User: Which surface of the target does this nanobody cover? The target is a RelE/StbE family mRNA interferase toxin from a type II toxin-antitoxin system in the Patescibacteria group.

Target sequence: MLNIITDTKFKKSFKKKDKFVQNKTIERIRIFRKDPFNILLNNHSLEGEYKGKRSFNITGDYRIIFYYINEDTVCFIDIGTHSELYE

Starting nanobody: EVKLVESGGGLVQPGGSLRLSCAASGRPISDLNLGWYRQTPGKQRDLVAGIFDDGGKFYGDSVKGRFTISRDNTKNTVYLQMNSLKPEDTAVYYCAAKHDYSAYASVRSYWGQGTQVTVSS

Model: It covers a surface made mostly of loops. The target's Pro36 and Phe37 offer a hydrophobic patch, while Asn42 through Ser45 form a polar stretch near Arg54, which lies on a strand, as does Tyr68. The nanobody meets the patch with Phe52 and Phe58 of CDR2, and its CDR3 reaches the target's Ile39 and Asn42. Numbering is sequential along each chain, with no antibody scheme applied.

All structures and outcomes here are computed predictions, untested by experiment.

User: The starting design is the baseline, then. What happens if the first round changes the binder's Lys98 to Glu and Arg108 to Ser?

Model: The pair underperforms in silico and is dropped. Both original CDR3 residues graze the target's Ile39, and Lys98 also brushes Phe37, Asn42 and Asn43. The mutant cannot be placed reliably. Losing two positive charges and adding a negative one may matter, but such faint contacts don't settle it.

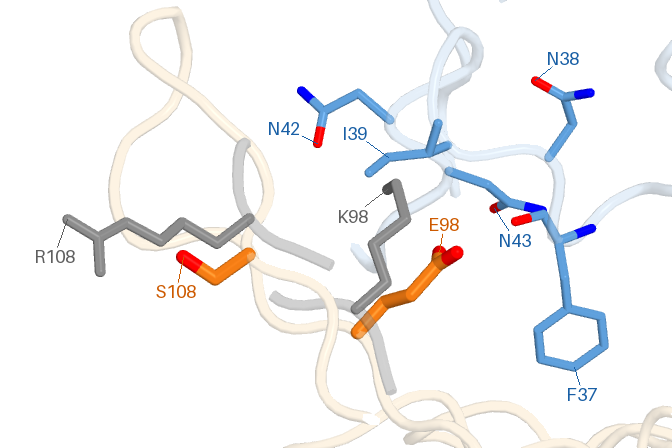
Lys98 to Glu and Arg108 to Ser near target Phe37, Ile39, Asn42 and Asn43, with old side chains gray, new ones orange and target residues blue. Throughout, dashed lines are the polar contacts of just the one model drawn; the text goes by what most predictions agree on, which may be fewer bonds.

User: What about Val107 to Tyr?

Model: It performs about level with the baseline in silico, so Val stays. Either side chain rests against the target's Ile39 and Asn42, suggesting that this CDR3 position has room for a ring but gains little from it.

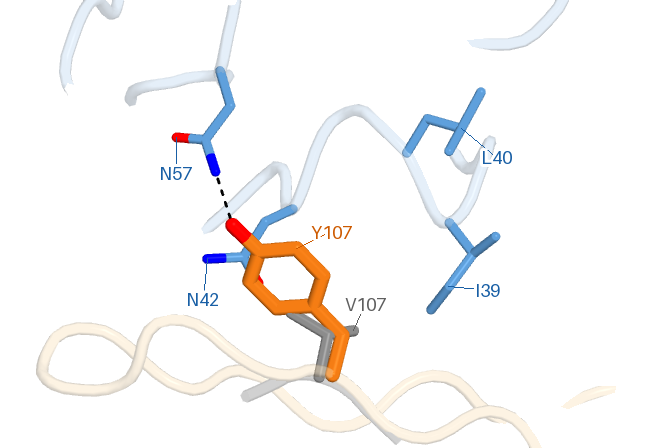
Val107 to Tyr, with target Ile39, Leu40, Asn42 and Asn57.

User: And Phe52 to Tyr?

Model: This outperforms the baseline by a wide margin in silico and is carried forward. Phe lies against the target's Pro36, Phe37, Asn43, Arg54 and Tyr68. Tyr keeps the packing with Phe37, Arg54 and Tyr68 and adds hydrogen bonds to Asn43 and Tyr68. A ring tipped with a hydroxyl seems to suit this boundary between hydrophobic and polar surface.

Elsewhere, the binder's Asp100 takes over from Asp53 in hydrogen bonding to target Ser45 and forming a salt bridge with Arg54. Binder Asn33 loses its bond to the backbone of target Asn43.

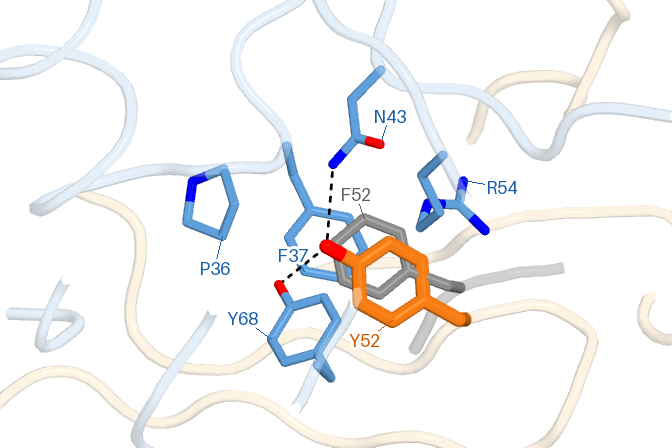
Phe52 to Tyr among target Phe37, Asn43, Arg54 and Tyr68.

User: How do Lys98 to Ile and Val107 to Leu fare together?

Model: They underperform badly in silico, and the baseline stands. Lys98 now lies against the target's Ile39 and hydrogen bonds to the Asn43 backbone, while Val107 touches Ile39 and Asn42. The mutant has no dependable placement. An Ile side chain cannot make that bond, which is a plausible cause, though this round cannot separate the mutations.

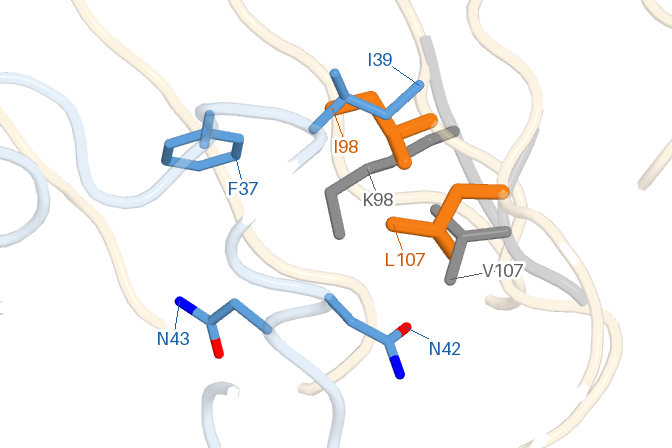
Lys98 to Ile and Val107 to Leu beside target Ile39, Asn42 and Asn43.

User: Suppose we combine Tyr52 to Arg with Phe58 to Tyr.

Model: In silico, that underperforms, so neither is kept. Arg52 retains the packing but loses the hydrogen bonds to target Asn43 and Tyr68, and it brings a positive charge close to target Arg54. Tyr58 still touches the target's Leu2 and Pro36, trading packing against Lys34 for a bond to its backbone. The lost bonds and charge repulsion may outweigh that new bond.

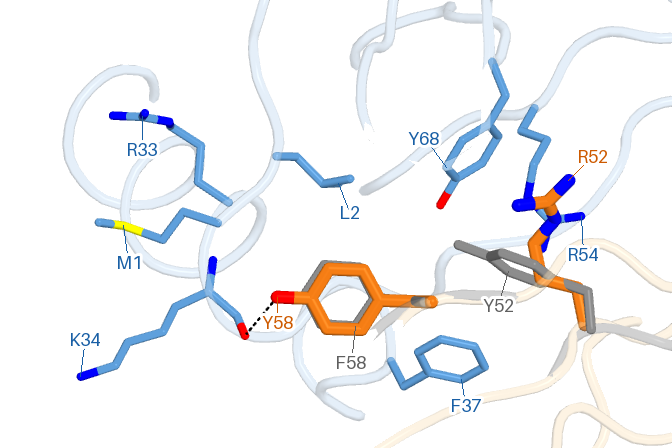
Tyr52 to Arg and Phe58 to Tyr, with target Leu2, Lys34, Phe37, Arg54 and Tyr68.

User: What does Phe58 to Leu do?

Model: It underperforms heavily in silico, and Phe remains. The ring sits against the target's Leu2, Lys34 and Pro36, and with Leu the predicted binding arrangement becomes uncertain. Hydrophobicity alone seems insufficient here, perhaps because a smaller, branched side chain cannot cover the same surface.

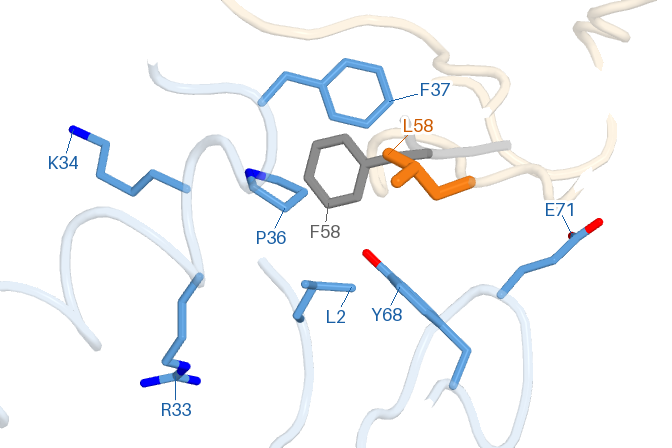
Phe58 to Leu near target Leu2, Lys34 and Pro36.

User: How about Asp100 to Asn with Ser102 to Thr?

Model: This CDR3 pair underperforms in silico and is set aside. Asn100 preserves the contact with target His44 and the bonds to Ser45, but the salt bridge to Arg54 becomes a hydrogen bond. Thr102 loses Ser's light touch on His44 and Ser45, and binder Lys98 loses its backbone bond. The binder's Asp53 and Asp54 pair with Arg54 instead, which hints that the location of the negative charge matters.

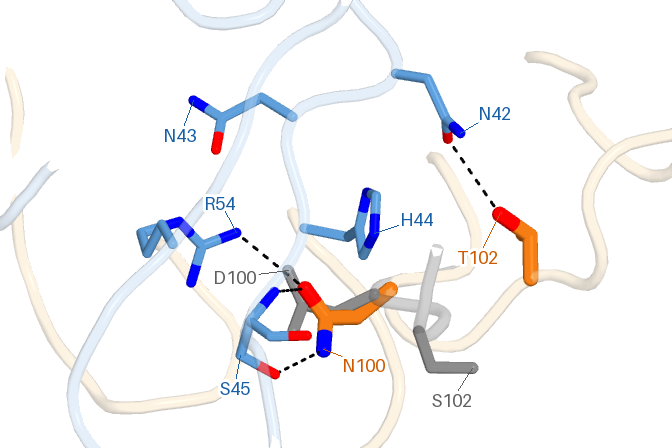
Asp100 to Asn and Ser102 to Thr beside target His44, Ser45 and Arg54.

User: And Tyr59 to Arg?

Model: It underperforms by a large margin in silico, so Tyr stays. This CDR2 residue goes from skimming the target's Glu71 to forming a salt bridge with it, and binder Asp53 and Asp54 gain bridges to Arg54. However, Lys98 loses its bond to the target's Asn43 backbone, and Asp100 its bond to the Ser45 side chain. The new charge pairs may come at the expense of CDR3's fit.

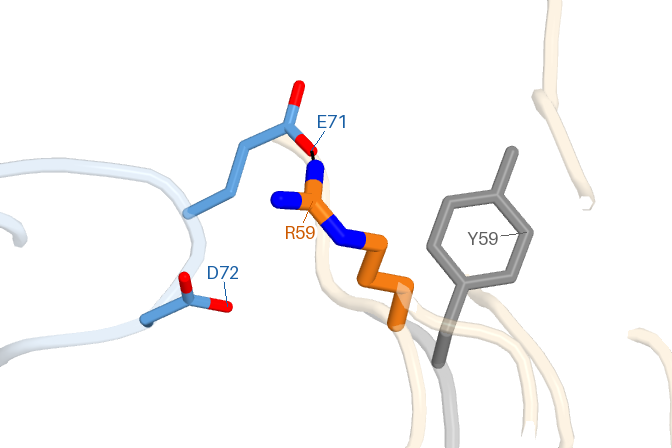
Tyr59 to Arg, with target Glu71 and Asp72.

User: What comes of Tyr101 to Ser plus Val107 to Leu?

Model: Together they outperform in silico and become the new baseline. Tyr101 only brushes the target's His44, and Ser101 makes similarly light contact with Asn42 and His44. Leu107 rests on Asn42, where Val also reached Ile39. These small CDR3 shifts don't explain the gain, and neither mutation can take the credit alone.

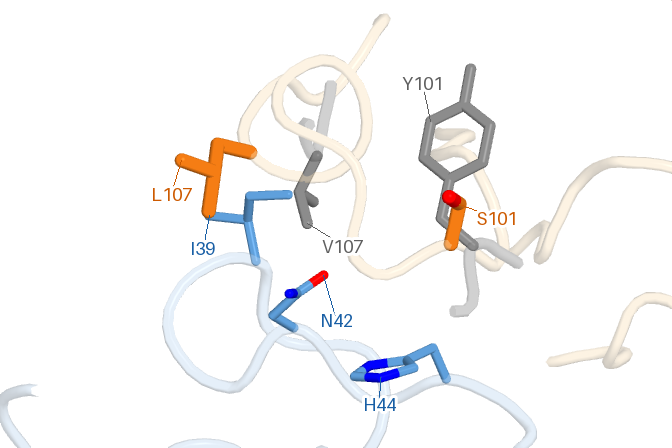
Tyr101 to Ser and Val107 to Leu near target Ile39, Asn42 and His44.

User: Next, Gly56 to Ile and Phe58 to Trp?

Model: That design severely underperforms in silico and is discarded. Gly56 in CDR2 has no consistent target contact, whereas Phe58 lies against the target's Leu2 and Pro36. No reliable complex emerges for the mutant. Trp may be too bulky, or Ile may restrict a loop shape that Gly allows.

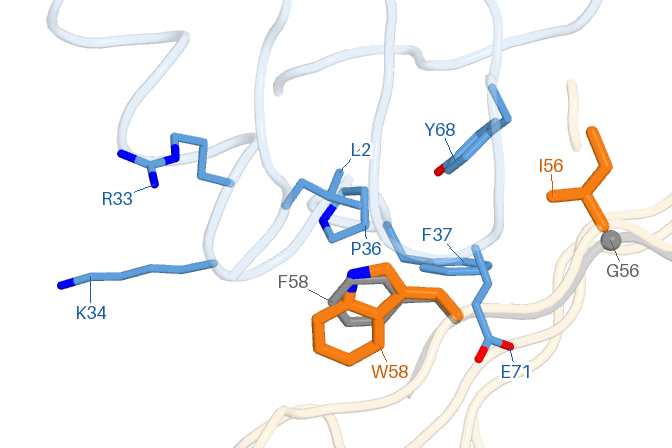
Gly56 to Ile and Phe58 to Trp, with target Leu2, Lys34 and Pro36.

User: What about Ile51 to Trp with Asp100 to Thr?

Model: These also underperform greatly in silico, leaving the baseline unchanged. Ile51 in CDR2 hardly meets the target's Phe37, but Asp100 engages His44, Ser45 and Arg54. The mutant's position on the target is uncertain. Thr cannot supply the salt bridge, and Trp might distort CDR2, so either could contribute.

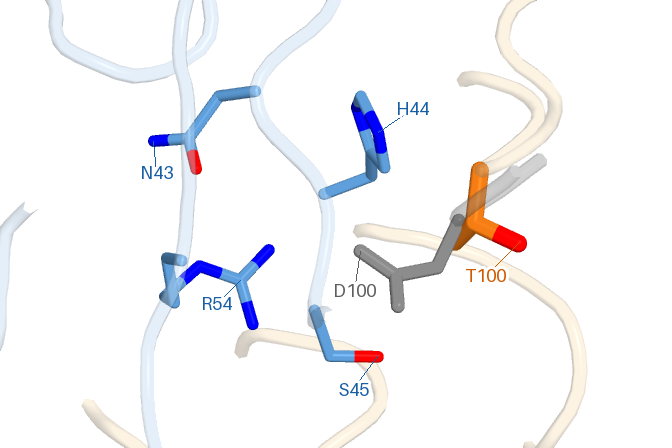
Asp100 to Thr beside target His44, Ser45 and Arg54.

User: And a round with Tyr52 to Phe and Ser106 to Asp?

Model: In silico it underperforms sharply, and neither mutation is retained. Phe52 occupies the same patch but cannot hydrogen bond to the target's Asn43 and Tyr68. In CDR3, Ser106 bonds to target Asn42, while Asp106 finds no lasting partner. Binder Lys98 loses its backbone bond too, so several missing polar contacts may add up.

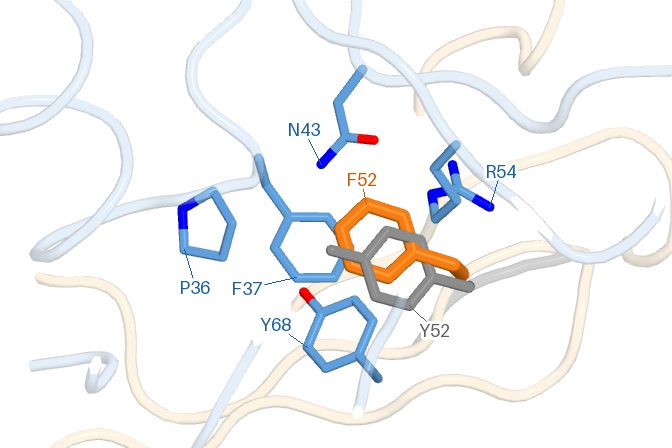
Tyr52 to Phe among target Pro36, Phe37, Asn43, Arg54 and Tyr68.

User: How does Asp100 to Asn do alongside Leu107 to Tyr?

Model: The combination underperforms in silico and is not adopted. Tyr107 touches the target's Asn42 just as Leu does. Asn100 again keeps its bonds to Ser45 but gives up the salt bridge with Arg54, and binder Lys98 shifts its backbone bond from target Asn43 to Phe37. The lost charge is a reasonable suspect, though it is not isolated.

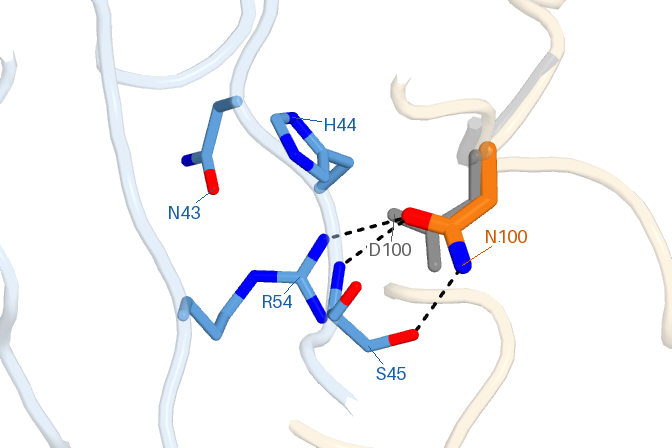
Asp100 to Asn near target His44, Ser45 and Arg54.

User: What does Phe58 to Trp do by itself?

Model: It strongly underperforms in silico, so Phe is kept. Phe's packing against the target's Leu2 and Pro36 gives way to a complex that cannot be placed with confidence. Trp is therefore enough to cause a large drop without the mutation at 56, possibly because its double ring doesn't fit.

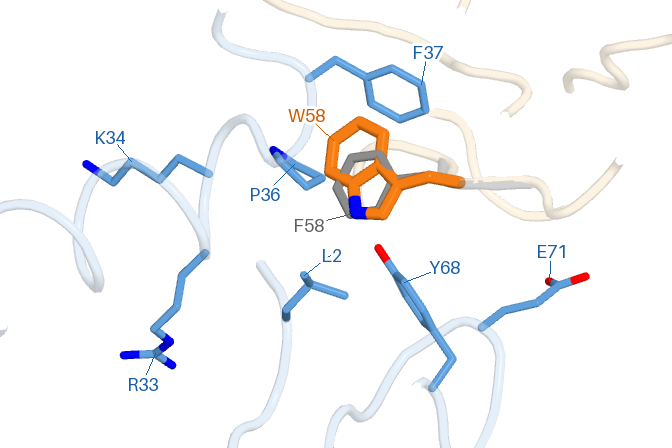
Phe58 to Trp beside target Leu2, Lys34 and Pro36.

User: And Tyr52 to Phe by itself?

Model: The reversal underperforms by a wide margin in silico, and Tyr stays. Phe adds packing against the target's Pro36 and Asn43 but loses the hydrogen bonds to Asn43 and Tyr68. Binder Lys98 again moves its bond to the Phe37 backbone. Only a hydroxyl has been removed, which supports the idea that its bonds help organize the interface.

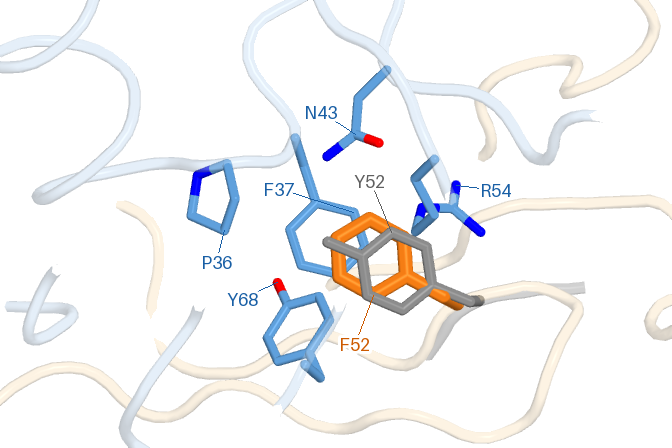
Tyr52 to Phe, with target Pro36, Phe37, Asn43 and Tyr68.

User: What happens with Leu34 to Val?

Model: Val outperforms Leu in silico and joins the baseline. Both make only glancing contact with the target's Phe37, so the contacts offer no explanation. A smaller side chain at this CDR1 position might adjust the nanobody's internal packing, but that is conjecture.

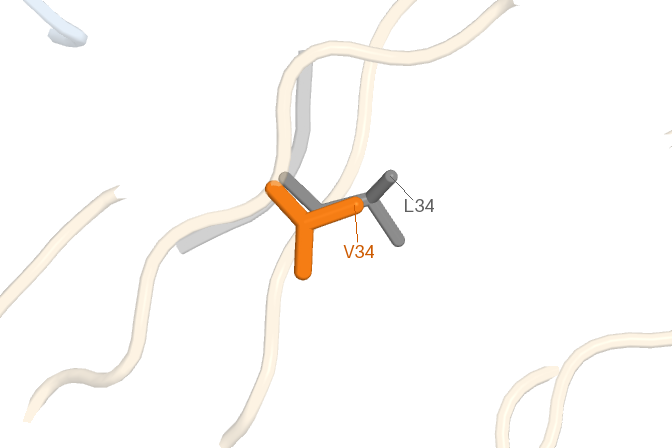
Leu34 to Val, with no target residue close enough to be drawn.

User: How about Tyr52 to His?

Model: His underperforms in silico and is not carried forward. Its ring still lies against the target's Phe37, Arg54 and Tyr68 and bonds to Tyr68, but a bond to Arg54 replaces the one to Asn43. Binder Asp53 and Asp54 also gain salt bridges to Arg54. The shorter polar ring appears to reproduce only part of Tyr's role.

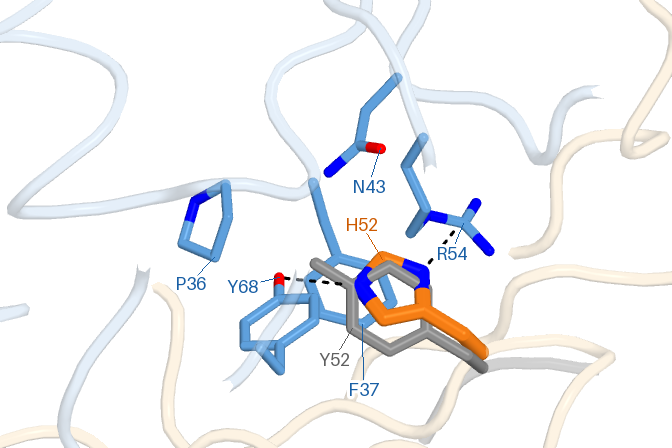
Tyr52 to His among target Phe37, Asn43, Arg54 and Tyr68.

User: And Tyr52 to Leu with Ser109 to Leu?

Model: They underperform heavily in silico, so the baseline holds. Leu52 touches the target's Phe37, Arg54 and Tyr68 but makes neither of Tyr's hydrogen bonds. Position 109 in CDR3 just grazes target Ile39 either way. The loss at 52 is the likelier cause, although the mutations come together.

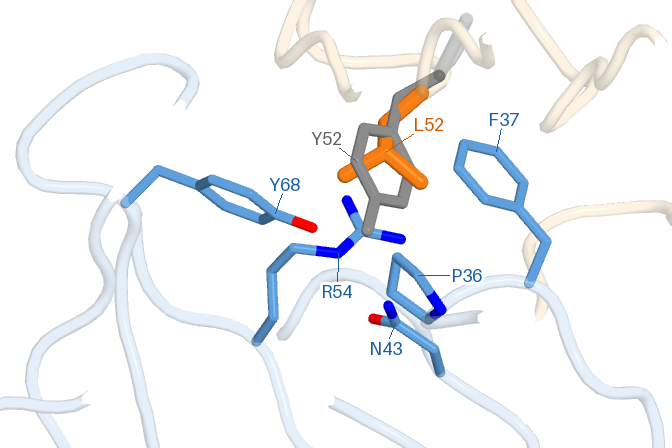
Tyr52 to Leu near target Phe37, Asn43, Arg54 and Tyr68.

User: Which design comes out best overall?

Model: The one combining Leu34 to Val, Phe52 to Tyr, Tyr101 to Ser and Val107 to Leu. It far outperforms the starting nanobody in silico, and its interface is predicted with confidence.

Final sequence: EVKLVESGGGLVQPGGSLRLSCAASGRPISDLNVGWYRQTPGKQRDLVAGIYDDGGKFYGDSVKGRFTISRDNTKNTVYLQMNSLKPEDTAVYYCAAKHDSSAYASLRSYWGQGTQVTVSS

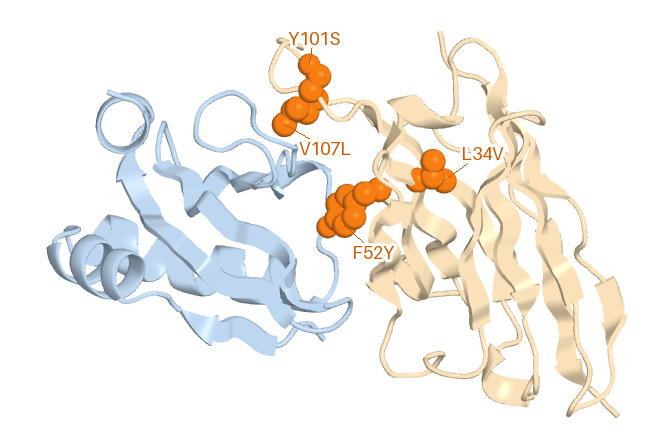
The whole final complex, with the target pale blue, the binder pale orange and side chains that differ from the start as orange spheres.

User: So what does this target want from a binder?

Model: The predictions most clearly favor two particular aromatic side chains in CDR2. At 52 they favor Tyr, which packs against the target's Phe37 and Arg54 while hydrogen bonding to Asn43 and Tyr68. At 58 they favor Phe against the target's Leu2 and Pro36, with both Leu and Trp faring far worse.

In CDR3, they favor an acidic Asp100 facing the target's Ser45 and Arg54, and Lys98 reaching the Asn43 backbone, although both positions are only ever mutated alongside others. Position 107, beside target Ile39 and Asn42, seems more tolerant: Val and Tyr are comparable, and Leu succeeds together with Ser101. In CDR1, Val34 is preferred to Leu for reasons the contacts don't reveal.

The framework also contributes, through Tyr37 with target Asp35, Leu47 with Asp35 and Phe37, Asp61 with the Met1 backbone, and Lys64 with Asp72, but no round tests these.

The predictions argue against removing the hydroxyl at 52, resizing the side chain at 58 or putting Arg at 59. More tentatively, they disfavor neutralizing 100 or placing a positive charge beside the target's Arg54. Extra salt bridges appear in several designs that underperform, so preserving the hydrogen bonds around the target's Asn43 and Ser45 looks more useful than adding charge pairs.